Mutations in a minibinder against Pseudomonas valyl-tRNA synthetase

The target was Pseudomonas valyl-tRNA synthetase, possibly a single domain of it: MRNIRIALISFGVAGLAMSAQARELMPNDRYMCSWGAGTAARAQELKLAGVSLYAARQKIHSYKFSKSWMRMMAMGITEQTYDSPTRFKPEAVRQSFYNDCVKYKLARK

Starting minibinder: MTLEEAIRKHSHPLFAESLIEFVDFFLERSPGMTEEQKAAFKERLRQSVDADAAAAAAAGIVKTNEDQIRQLRESPGGEGALQ

The predicted pose of the binder on its target:
């Protein structure tokens, strides 16, 4: 009850908050979520192809990332993808990652 | 200095907030990581951010939001890593 981690939705501002409730993802957030989703899909492709996590990490590490933080994040997302027991198609993983990322960012704003 | 402080110091404000939230999302989506492992990941990521900033400073590069977004689009994971 108290300290409900959920925002008190619609309580006194429902009628005036329609534009806030209809918030769209900002461009930076859309690109960030898309990048993460693409990375997760690539990792899923390797996983379904039978590539070991060790080999997948080597392959991702060898990619030409323009920034070191991108390589670090991509390797983390690869491990996260391999930790999941599911064997969904790569496109399903991409869409799930993207949707979860969007939901997270919209809930934080 | 924390990861978030490093990101804010070295990135355009709009990009920095997007990246900070993305890292938080990634960590929350990682139930297999202990809190110690999450902290170690954030520290390594902070070191990567600092290293990227040092390289940019040495090259005389000024960062804009558009440049940072372009780097995402052109990196593996954006357009080059998809099949």
């Amino acid at each position: 009850m108290r300290n409900i981690r959920i925002a008190l939705i619609s309580f006194g501002v429902a009628g005036l908050a329609m534009s806030a409730q209809a918030r769209e993802l900002m461009p930076n957030d859309r690109y960030m979520c898309s990048w993460g989703a693409g990375t997760a899909a690539r990792a899923q492709e390797l996983k379904l192809a039978g590539v070991s996590l060790y080999a997948a990490r080597q392959k991702i590490h060898s990619y030409k990332f323009s920034k070191s933080w991108m390589r670090m994040m991509a390797m983390g997302i690869t491990e996260q993808t391999y930790d999941s027991p599911t064997r969904f198609k790569p496109e399903a993983v991409r869409q799930s990652f993207y949707n979860d990322c969007v939901k997270y960012k919209l809930a934080r704003k | 200095m924390t990861l978030e402080e490093a990101i804010r110091k070295h990135s355009h404000p709009l990009f920095a907030e997007s990246l900070i939230e993305f890292v938080d999302f990634f960590l929350e989506r990682s139930p297999g990581m202990t809190e110690e492992q999450k902290a170690a990941f954030k520290e390594r990521l902070r070191q990567s951010v600092d290293a990227d900033a040092a390289a940019a400073a040495a090259a005389g590069i000024v960062k804009t939001n558009e440049d940072q977004i372009r780097q995402l689009r052109e990196s593996p994971g954006g357009e080059g890593a998809l099949q």

All structures and binding effects reported here came from computational prediction, not from laboratory measurement.

Step 1. The E79F variant's predicted engagement with the target intensified. Binder Glu79, in a loop, had held no stable contact, whereas the phenylalanine settled among target Thr39, Arg42, Leu46, Ile60, Tyr63 and Phe65. Binder Pro76 gave up its contacts nearby. This largely nonpolar patch probably suited an aromatic ring better than a carboxylate. The variant became the parent sequence.

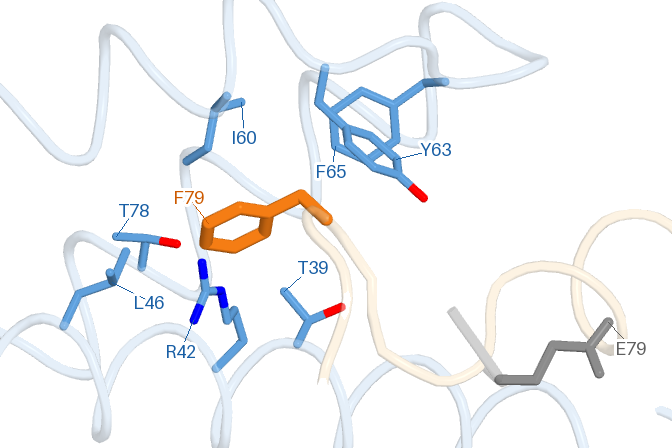
E79F near target Leu46, Ile60, Tyr63 and Phe65, with the old binder overlaid on the new pose (old side chain gray, new orange, target residues blue). In every panel, a dashed line is a polar contact in that particular model; the description keeps to bonds found in a majority of the models.

Step 2. S18I/G77H versus the parent sequence was a tie in predicted binding. In binder helix 2, Ile18 traded serine's hydrogen bonds to target Asn28 and Asp29 for packing that extended to Met32. In the loop, His77 rested against target Trp35 and Gly38. The added packing may have offset the lost polar contacts. Neither mutation was kept.

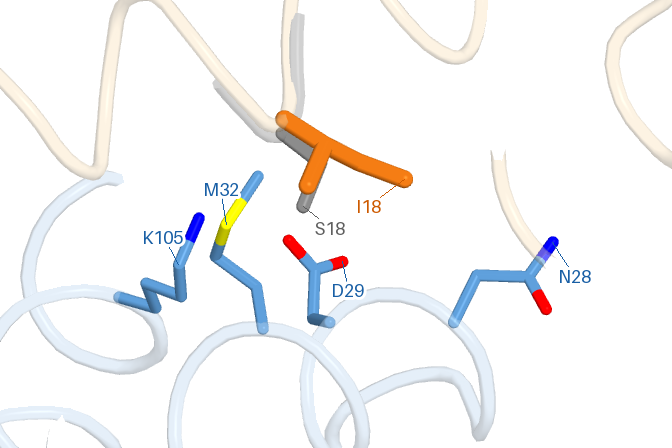
S18I beside target Asn28, Asp29, Met32 and Lys105.

Step 3. In this binder, S48Q/I69V did not alter predicted binding. Gln48, in helix 3, still touched target Ser68 but exchanged Trp69 for Met72. Val69, in helix 4, met target Asn28 and Tyr31 as isoleucine had. The parent sequence stayed.

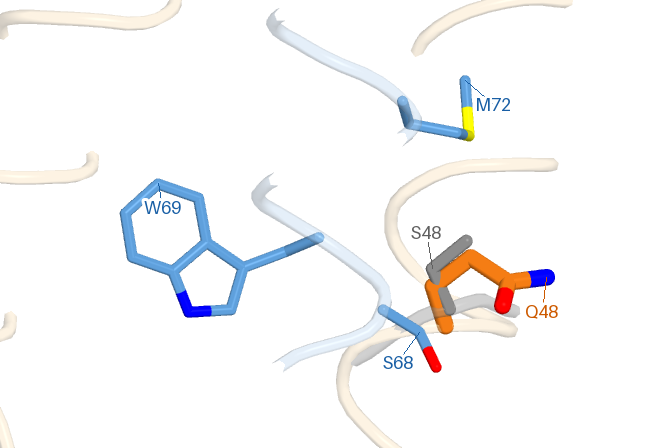
S48Q with target Ser68, Trp69 and Met72.

Step 4. The P31T/K63Y variant's modelled engagement with the target strengthened. Binder loop residue 31 had no lasting contact in either form. Binder Tyr63, also in a loop, lay against target Lys67 and hydrogen-bonded to it, where lysine had found no steady partner. Replacing a positive side chain near a target lysine was the likelier explanation, although P31T was not tested separately. Both mutations entered the parent sequence.

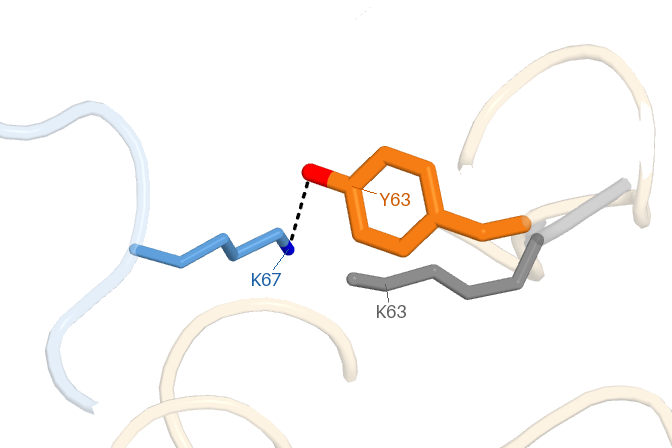
K63Y next to target Lys67.

Step 5. S11M/L72M against the parent sequence came out even in computed binding. Binder Met11 reached from its loop to target Trp69, a contact serine had lacked. Met72, in binder helix 4, retained target Met32, Trp35 and Trp69 while swapping Tyr31 for Met70. The contacts did not explain why the extra reach brought no gain. The pair was dropped.

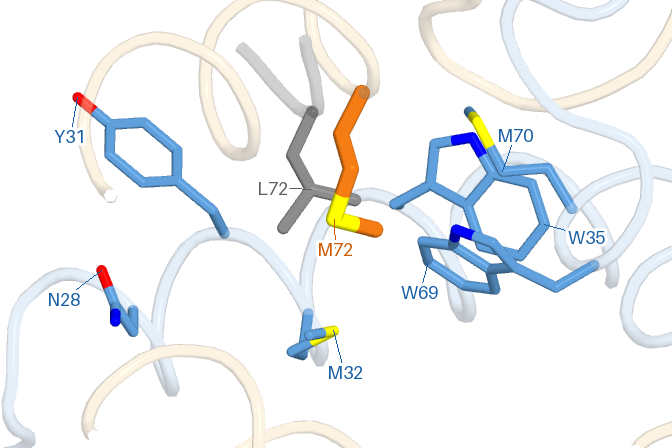
L72M among target Tyr31, Met32, Trp35, Trp69 and Met70.

Step 6. R44A left this binder's predicted binding essentially unchanged. Alanine in helix 3 still touched target Met72, suggesting that arginine's long, charged end had contributed little. The parent sequence was retained.

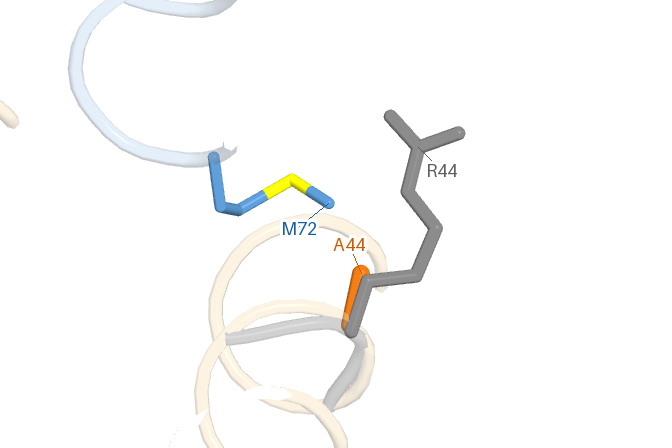
R44A beside target Met72.

Step 7. The D52T/G77I variant's predicted engagement with the target faded sharply. Binder Asp52, in helix 3, had hydrogen-bonded to the target's Ser68 side chain and the backbone of Ser68 and Trp69. Threonine lost these bonds and only leaned on target Lys67. Binder Ile77, like glycine, merely grazed the target. Losing a carboxylate suited to backbone amides plausibly hurt, but isoleucine could also have strained the loop. Both were discarded.

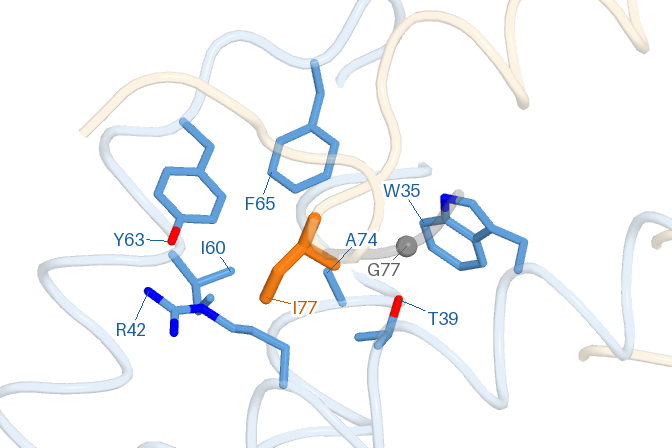
G77I near target Trp35, Thr39 and Arg42.

Step 8. L19G/Q71F versus the parent sequence gave the predicted binding advantage to the parent, which stayed. Binder Leu19, in helix 2, had nestled against target Met32 and Trp69, which glycine scarcely reached. Phe71, in binder helix 4, left target Lys67 for Trp35, Phe65, Ser66 and Met70. These new contacts may have been too little to repay the lost leucine and glycine's poor helix stability.

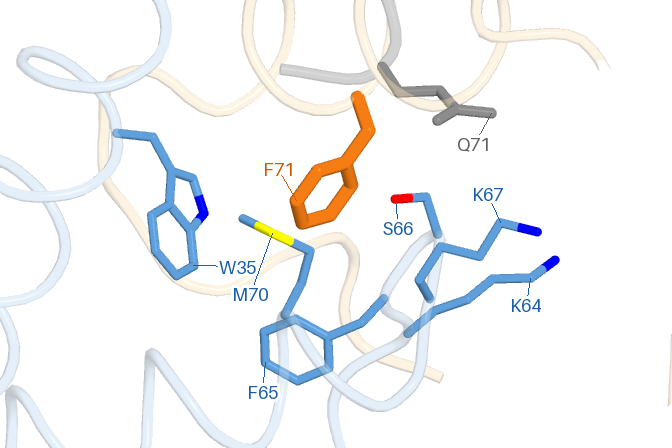
Q71F with target Trp35, Phe65, Ser66, Lys67 and Met70.

Step 9. In this binder, F15R/F41H reduced predicted binding. Phe15, in helix 2, had covered target Met32 and Trp69, which arginine only brushed. His41, in helix 3, held target Met72 but lost Met73 and Gly76. Each mutation put a more polar group on a hydrophobic surface, so either could have been responsible. Neither was kept.

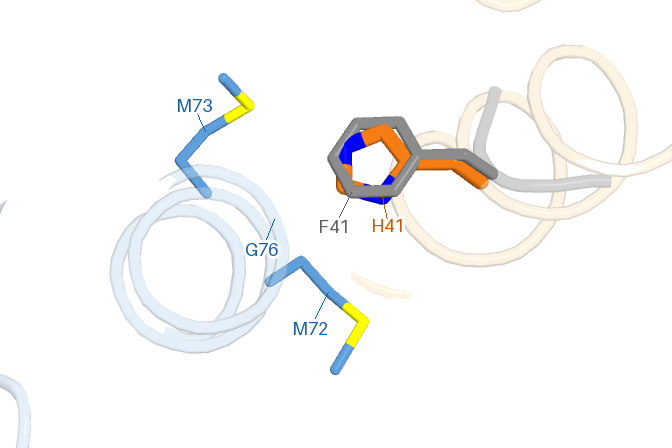
F41H near target Met72, Met73 and Gly76.

Step 10. The I69L variant's computed engagement with the target remained steady. Leucine in binder helix 4 preserved the contacts with target Asn28 and Tyr31 and added Pro27. Together with the earlier valine, this suggested a site tolerant of different aliphatic shapes. The parent sequence stood.

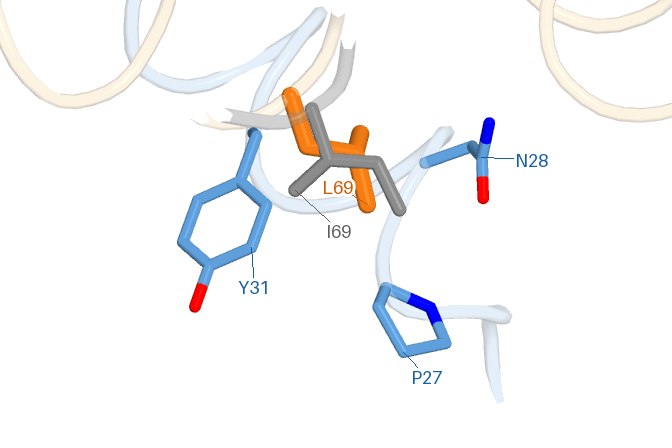
I69L against target Pro27, Asn28 and Tyr31.

Step 11. N65Y/A81S and the parent sequence tied in predicted binding. Binder Tyr65, in helix 4, replaced a hydrogen bond to target Asn28 with packing. Binder loop residue 81, previously almost out of contact, gained a backbone hydrogen bond to target Arg42, while binder Tyr63 lost its hydrogen bond to target Lys67. The exchanges apparently balanced, and the pair was set aside.

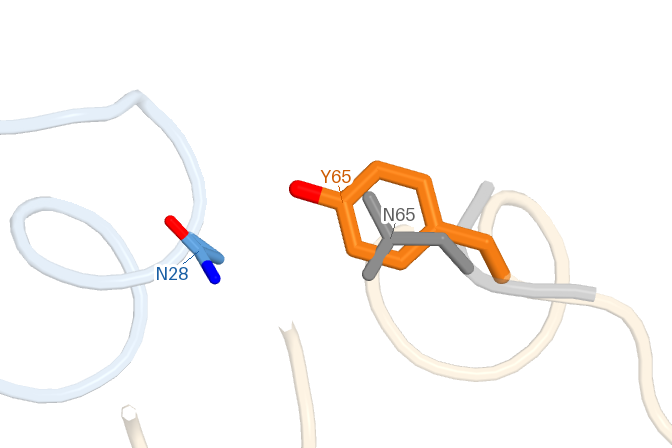
N65Y beside target Asn28.

Step 12. L19V/F79V lowered this binder's modelled binding. Val19 still reached target Met32 and Trp69, but Val79 made no stable contact with the patch that phenylalanine had occupied. Given step 1, the missing ring was the probable cause, though valine might also have weakened helix 2. The parent sequence was kept.

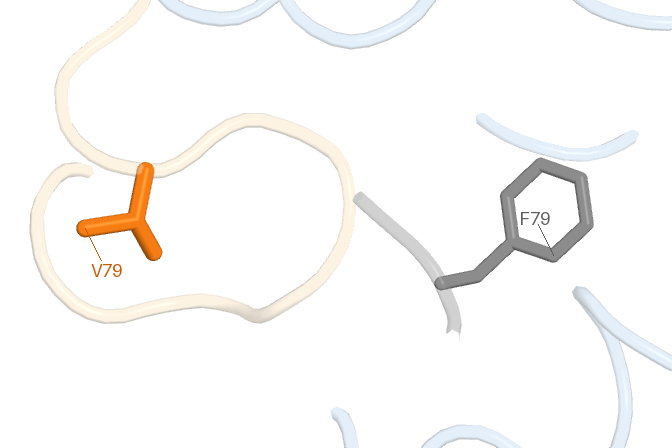
F79V with the old binder overlaid on the new pose and no target residue close enough to draw.

Step 13. The F22W variant's predicted engagement with the target held level. Binder Phe22, in helix 2, had sat among target Met32, Trp35, Gly36, Met73, Ile77, Phe97 and Cys101. Tryptophan lost Phe97 and Cys101 but touched Lys105 and hydrogen-bonded to the Met32 backbone. The pocket seemed to accept either ring, and phenylalanine stayed.

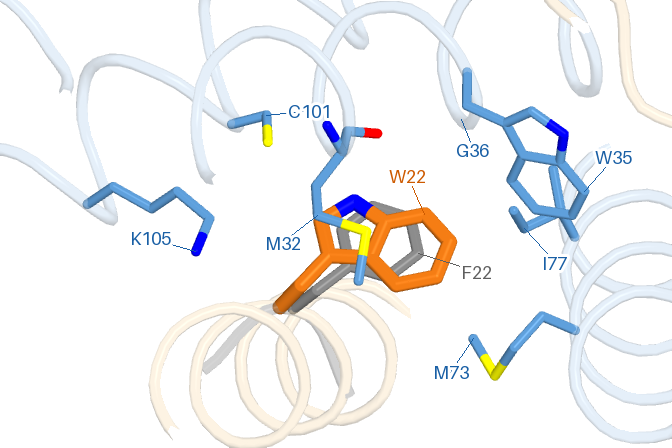
F22W among target Met32, Trp35, Met73, Ile77 and Lys105.

Step 14. F22P/G77N versus the parent sequence gave the parent a large advantage in predicted binding. Binder Pro22 touched only target Met32 and Lys105, leaving most of the pocket empty, and proline may also have distorted the helix. Binder Asn77 gained a hydrogen bond to target Arg94. The vacated pocket was the likeliest cause, although, as in step 7, a cost from replacing binder Gly77 could not be excluded. Both were rejected.

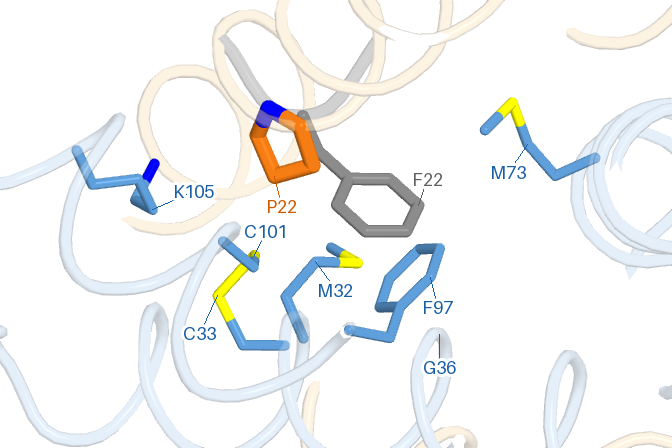
F22P near target Met32, Met73, Phe97, Cys101 and Lys105.

Step 15. In this binder, E28D/L72V had no appreciable effect on predicted binding. Asp28, in helix 2, still met target Tyr104, and Val72 retained target Tyr31, Met32, Trp35 and Trp69. The shorter side chains apparently reached far enough. The parent sequence remained.

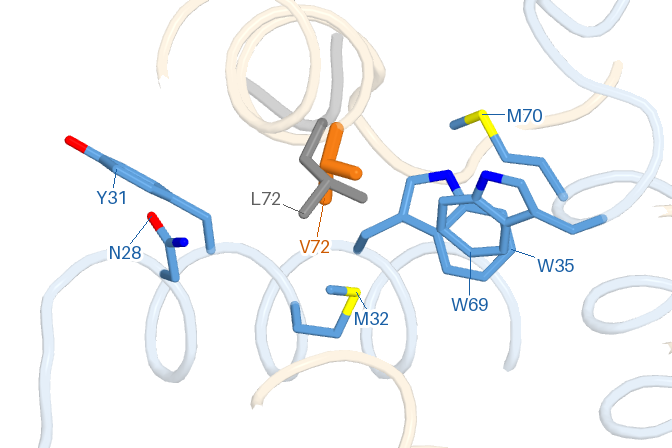
L72V with target Tyr31, Met32, Trp35 and Trp69.

Step 16. The E21D/R73W variant's modelled engagement with the target weakened. Binder Glu21, in helix 2, had formed a salt bridge with target Lys105 despite lying near Asp29, whereas the shorter aspartate paired with Arg108. Binder Trp73, in helix 4, touched target Tyr31 as arginine had. Losing the Lys105 bridge may have mattered, but the contacts did not settle which mutation was responsible. Neither was adopted.

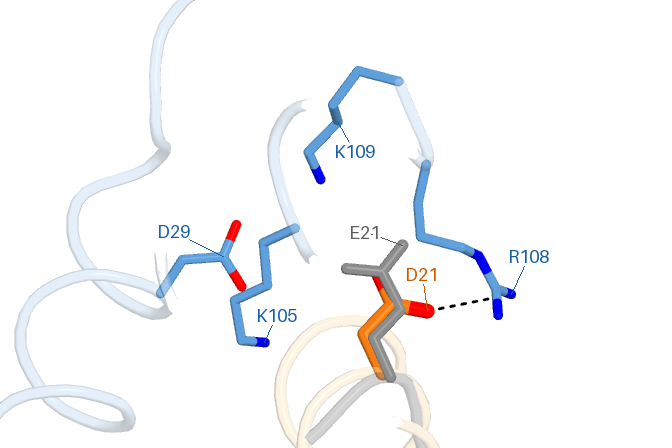
E21D near target Asp29, Lys105, Arg108 and Lys109.

The best design, P31T/K63Y/E79F, was predicted to bind better than the starting minibinder, with a confidently modelled interface: MTLEEAIRKHSHPLFAESLIEFVDFFLERSTGMTEEQKAAFKERLRQSVDADAAAAAAAGIVYTNEDQIRQLRESPGGFGALQ

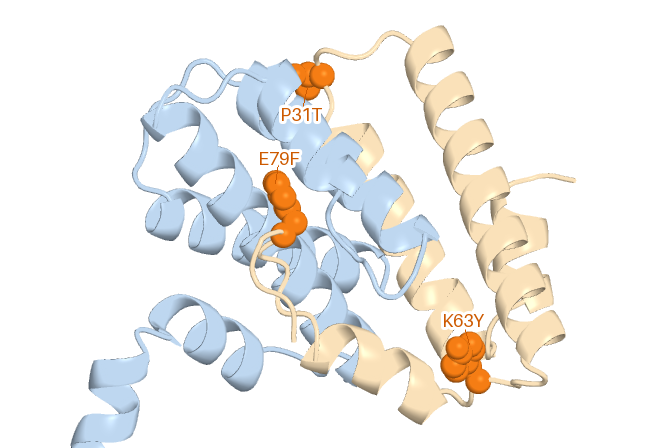
The final complex, with the target pale blue, the binder pale orange and side chains that differ from the start as orange spheres.

The predictions favored a hydrophobic interface with polar contacts around it. Binder position 22 suited a large aromatic in the pocket lined by target Met32, Trp35, Met73 and Ile77. Phenylalanine at binder position 79, against target Leu46, Ile60, Tyr63 and Phe65, gave the only gain traced to a single mutation. Binder Phe15 and Leu19 covered target Met32 and Trp69, and binder Phe41 covered target Met72 and Met73. Binder Phe25, Phe26, Arg29 and Leu45 also made extensive contacts but were never varied.

Among polar contacts, the models favored binder Asp52 at target Ser68 and Trp69, binder Tyr63 at target Lys67 and, less clearly, binder Glu21 at target Lys105, though all three inferences rested on paired mutations. Binder position 44 tolerated alanine, and positions 69 and 72 accepted several nonpolar side chains. The predictions argued against removing the rings at binder positions 22 and 79, stripping or polarizing the hydrophobic contacts at 15, 19 and 41, and giving up the carboxylate at 52. Replacing binder Gly77 warranted caution, and extra contacts alone did not reliably improve predicted binding.